Researcher: How does an antibody grip a surface crowded with carboxylates, which are costly to strip of water, while covering the nonpolar patches between them? That is the problem posed by this site on a phage tail assembly chaperone from Nitrosomonas.

The target sequence is: MAFKIAKNPTFKSRVEVDTPNHKGGHDRSTFMAEFSRTTVQELEELRKVPQADVMRRKLVGWDEFNGDDNQPVEYNEDTLEALISVPEALLGLTNAFWGSVVKGREKN

The starting antibody Fv is: VH: QVQLVQSGAEVKKPGSSVKVSCKASGGSLNIVYISWVRQAPGQGLEYLGWILLTTLTPKYNEKFKGRVTITADKSTSTAYMELSSLRSEDTAVYYCARTEVTLNFTFNPLDYWGQGTMVTVSS VL: DVVMTQSPLSLPVTLGQPASISCRSSQSLEYSKGLNDLYWFQQRPGQSPRRLIYKASNRDSGVPDRFSGSGSGTDFTLKISRVEAEDVGVYYCMQHRQGPYTFGQGTKLEIK

Modeller: The structures and binding effects here all come from calculation, not measurement. Heavy and light denote the antibody's chains, each numbered sequentially. Every candidate is compared with the template, the best design so far.

Researcher: What does heavy Asn104Gly do in CDR-H3?

Modeller: It is computed to be neutral, so the template stays. Asparagine lies against target Gly67 and hydrogen-bonds to target Asp68, whereas glycine bonds to Asp68 backbone to backbone. Heavy Thr102 loses its bond to that aspartate, while light Tyr31 gains one to the backbone of target Pro72. These and other shifts may cancel out.

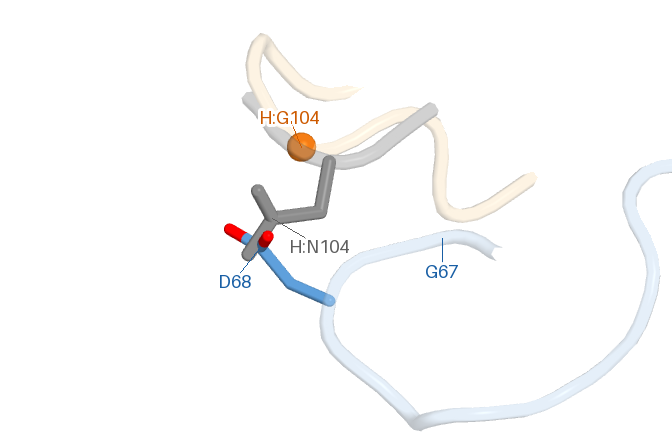
Heavy Asn104Gly, with the old side chain gray, the new residue orange, and target Gly67 and Asp68 blue. These views use one predicted model apiece and draw its polar contacts as dashes; a bond that most other predictions lack is treated as absent in the text.

Researcher: And heavy Thr102Asp, in the same loop?

Modeller: The calculation disfavors it. Threonine hydrogen-bonds to target Asp68. The candidate has no reliable pose, but exchanging a hydroxyl for a carboxylate beside another carboxylate plausibly causes repulsion.

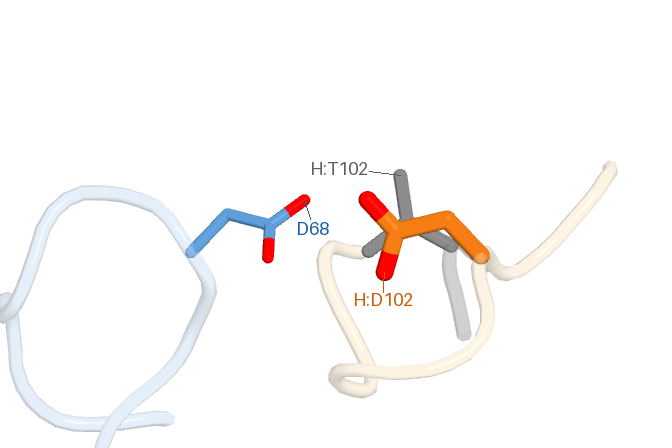
Heavy Thr102Asp with target Asp68.

Researcher: How does light Tyr31Asn fare in CDR-L1?

Modeller: It is computed to be unfavorable. Tyrosine rests against target Glu74. Where asparagine would sit is uncertain, but its small amide probably cannot replace the ring's broad surface.

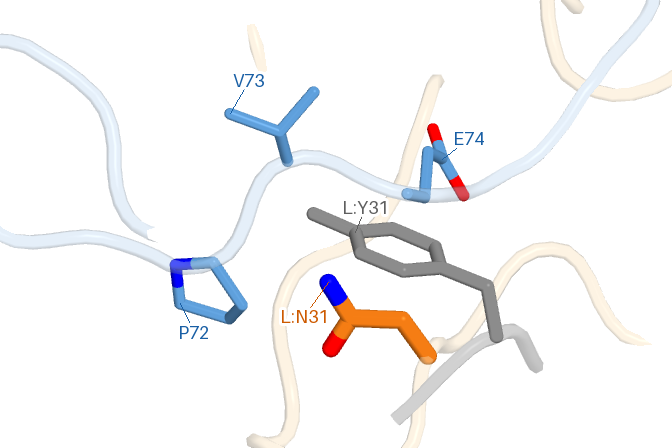
Light Tyr31Asn with target Pro72, Val73 and Glu74.

Researcher: What about light Arg97Lys in CDR-L3?

Modeller: The prediction hardly moves, and arginine stays. It grazes target Tyr75 and Asn76, while lysine brushes target Glu74 and Asn76. Keeping the positive charge at a loosely engaged position seems to change little.

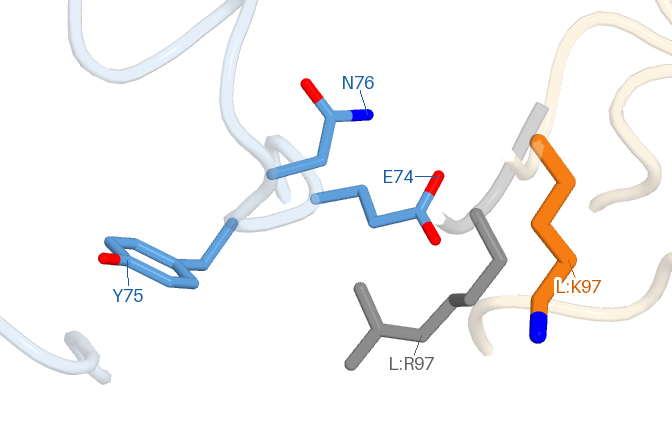
Light Arg97Lys with target Glu74, Tyr75 and Asn76.

Researcher: And light Tyr31Ala?

Modeller: This replacement is disfavored by the calculation. It removes the ring that meets target Glu74 and leaves the pose unresolved. Taken with asparagine, it suggests that a small side chain is insufficient here, whether polar or not.

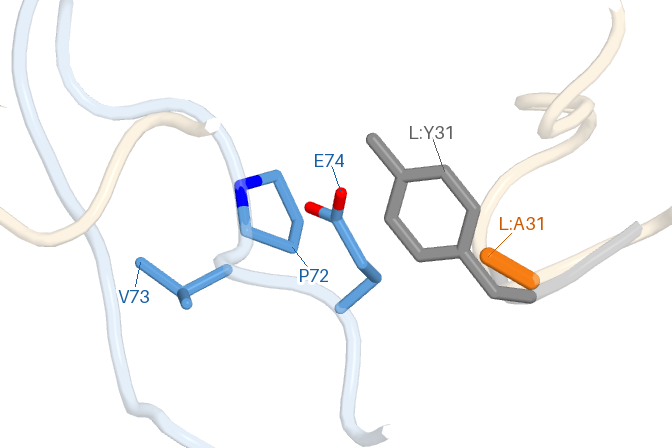
Light Tyr31Ala laid onto the template's pose, with target Pro72, Val73 and Glu74.

Researcher: What happens with heavy Asn104Leu?

Modeller: It is computed to be unfavorable. Leucine's side chain cannot reproduce asparagine's hydrogen bond to target Asp68. Since glycine is tolerated, the trouble may be nonpolar bulk beside that carboxylate, though there is no dependable structure to check.

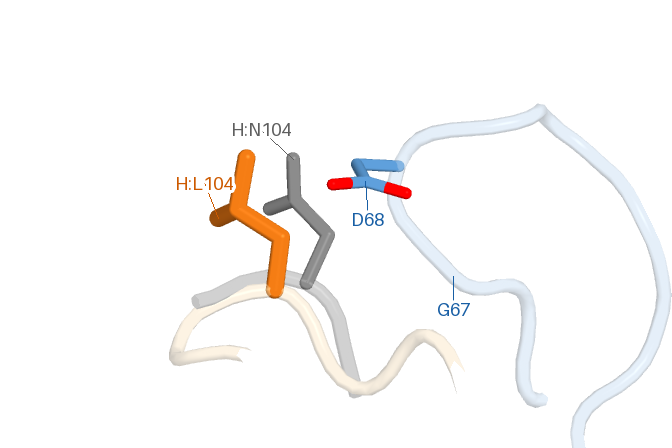
Heavy Asn104Leu with target Gly67 and Asp68.

Researcher: What does heavy Thr54Lys do in CDR-H2?

Modeller: The calculation favors it, and this candidate becomes the template. Threonine scarcely reaches target Ser85, whereas lysine lies against it and hydrogen-bonds to its backbone. The longer reach probably helps, and a positive charge may suit this acidic surface, although no salt bridge appears.

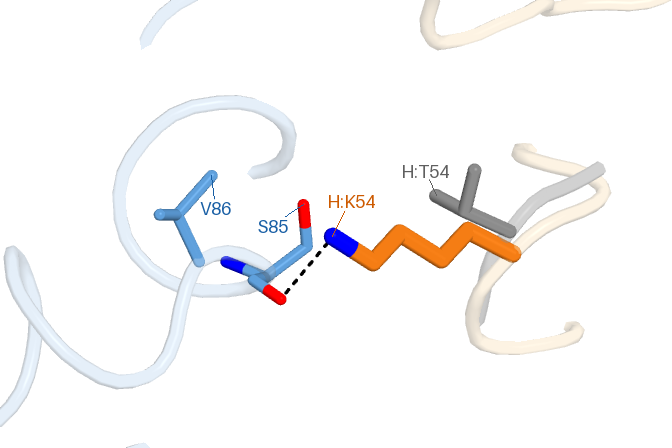
Heavy Thr54Lys with target Ser85 and Val86.

Researcher: And heavy Phe107Leu in CDR-H3?

Modeller: It is strongly favored by the calculation and joins heavy Lys54 in the template. Phenylalanine contacts target Asp78, Thr79 and Ala82; leucine keeps the first two and trades Ala82 for Glu74. The salt bridge to target Glu74 passes from light Arg97 to light Lys55. Heavy Trp50 also gains contact with target Glu81, and light Tyr31 with target Val73. The smaller side chain may let both chains settle more closely onto the site.

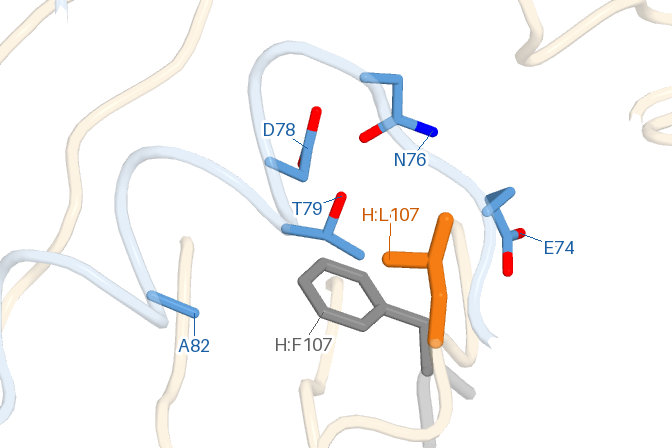
Heavy Phe107Leu with target Glu74, Asn76, Asp78, Thr79 and Ala82.

Researcher: How about heavy Trp50His in CDR-H2?

Modeller: It comes out about even, so tryptophan remains. Histidine preserves the hydrogen bond to target Asp78 but gives up packing against target Glu77, Asp78 and Glu81, and some light-chain packing goes too. The bond may matter more than ring size.

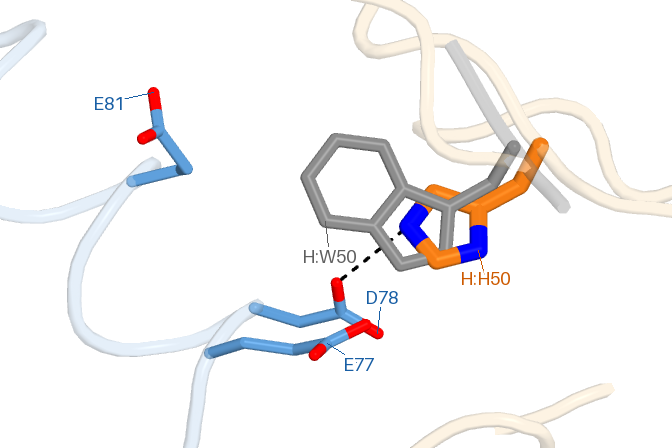
Heavy Trp50His with target Glu77, Asp78 and Glu81.

Researcher: What comes of light Gly99Ser in CDR-L3?

Modeller: The calculation shows no clear preference, and glycine stays. It only skims target Glu77, whereas serine touches and hydrogen-bonds to it. Heavy Lys59 gains a salt bridge to target Glu81 but also approaches the positive target Arg56, which may offset the gains.

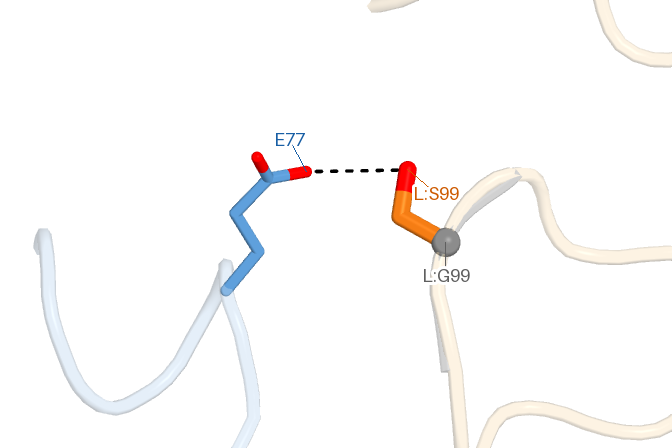
Light Gly99Ser with target Glu77.

Researcher: And heavy Lys59Asp in CDR-H2?

Modeller: That replacement is computed to be strongly unfavorable. Lysine lies against target Glu77. No trustworthy pose emerges for aspartate, but repulsion from target Glu77 and nearby Glu81 is a likely reason.

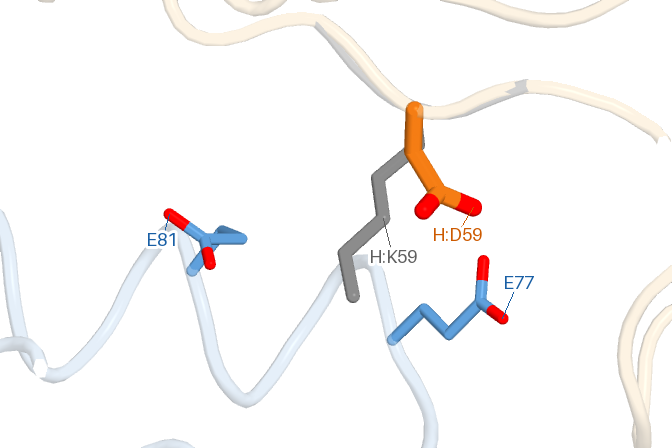
Heavy Lys59Asp laid onto the template's pose, with target Glu77 and Glu81.

Researcher: What does light Tyr101Leu do in CDR-L3?

Modeller: Its computed effect is negligible, so tyrosine is kept. Tyrosine touches and hydrogen-bonds to target Asp78, while leucine makes no consistent target contact. Light His96 picks up a bond to that aspartate, possibly compensating.

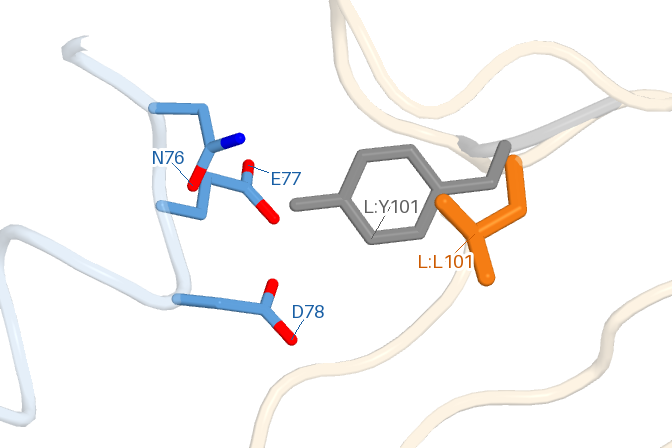
Light Tyr101Leu with target Asn76, Glu77 and Asp78.

Researcher: How does heavy Tyr33Phe fare in CDR-H1?

Modeller: It is computed to be favorable and enters the template. Tyrosine contacts target Asp78 and hydrogen-bonds to the backbones of Asp78 and Ala82. Phenylalanine forfeits those bonds but spreads across target Asp78, Glu81 and Ala82, while heavy Phe105 loses touch with target Val86. Broader packing, with no hydroxyl to strip of water, may outweigh the losses.

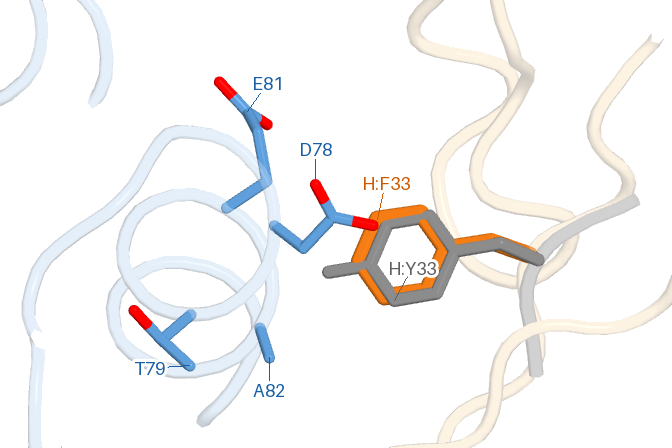
Heavy Tyr33Phe with target Asp78, Thr79, Glu81 and Ala82.

Researcher: What about heavy Asn104Gly on this template?

Modeller: Again it is computed to be neutral and is not adopted. A backbone bond to target Asp68 replaces asparagine's bond and packing, while heavy Thr102 and Thr106 lose their bonds to that aspartate. The contacts do not explain why this costs so little.

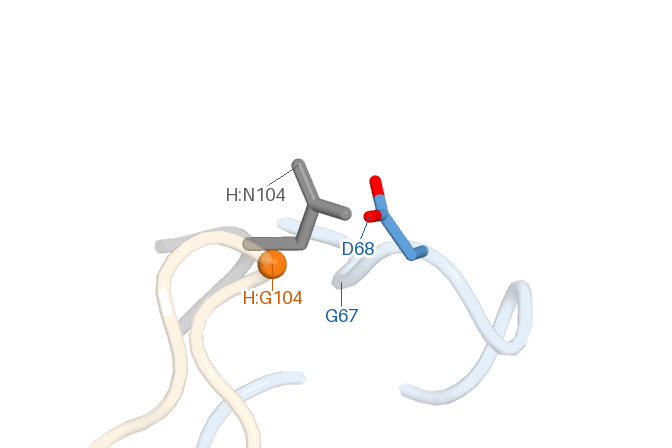
Heavy Asn104Gly with target Gly67 and Asp68.

Researcher: And light Arg97Tyr?

Modeller: It is neither favored nor disfavored, leaving the template as it is. Arginine here hydrogen-bonds to the backbone of target Tyr75, whereas the new ring merely brushes target Tyr75 and Asn76. Heavy Phe105 regains contact with target Val86, perhaps balancing the loss.

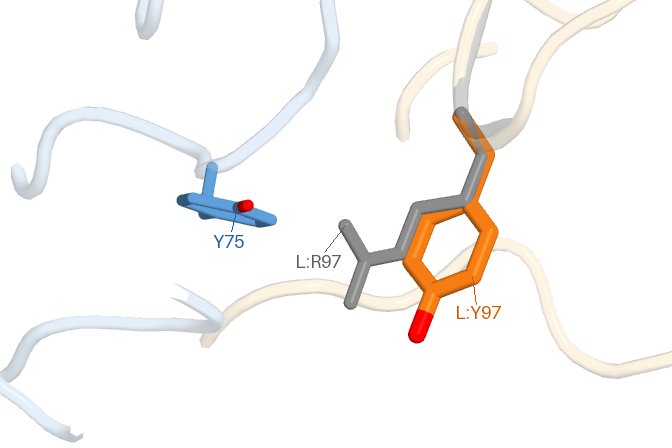
Light Arg97Tyr with target Tyr75.

Researcher: Which design is best overall?

Modeller: The one carrying heavy Thr54Lys, Phe107Leu and Tyr33Phe. The calculation strongly favors it over the start, and its interface is predicted with confidence.

Its sequence is: VH: QVQLVQSGAEVKKPGSSVKVSCKASGGSLNIVFISWVRQAPGQGLEYLGWILLKTLTPKYNEKFKGRVTITADKSTSTAYMELSSLRSEDTAVYYCARTEVTLNFTLNPLDYWGQGTMVTVSS VL: DVVMTQSPLSLPVTLGQPASISCRSSQSLEYSKGLNDLYWFQQRPGQSPRRLIYKASNRDSGVPDRFSGSGSGTDFTLKISRVEAEDVGVYYCMQHRQGPYTFGQGTKLEIK

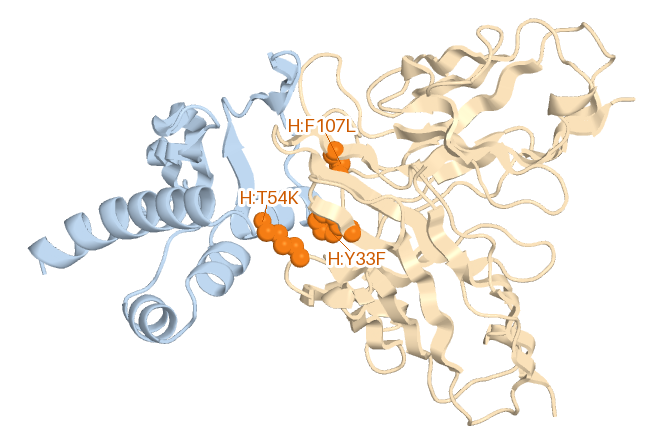
The whole final complex, with the target pale blue, the binder pale orange and side chains that differ from the start as orange spheres.

Researcher: So what does this target want from a binder?

Modeller: The predictions favor a nonpolar center of the right size: phenylalanine at heavy 33 against the target helix spanning Asp78 to Ala82, and leucine rather than phenylalanine at heavy 107. Heavy Phe105 covers target Phe65, Val73, Ala82 and Leu83, although no candidate tests it.

Around that center, they favor partners suited to the target's polar groups. Heavy Lys54 reaches the backbone of target Ser85, heavy Thr102 bonds to target Asp68, and tryptophan or histidine at heavy 50 bonds to target Asp78. Heavy Lys59 lies beside target Glu77, while target Glu74 meets the ring of light Tyr31 and the charge of light Lys55.

They disfavor aspartate at heavy 59 or 102, small side chains at light 31, and leucine at heavy 104, where asparagine or glycine serves. Light 97, 99 and 101 tolerate the replacements tried, and an extra hydrogen bond alone does not guarantee better predicted binding.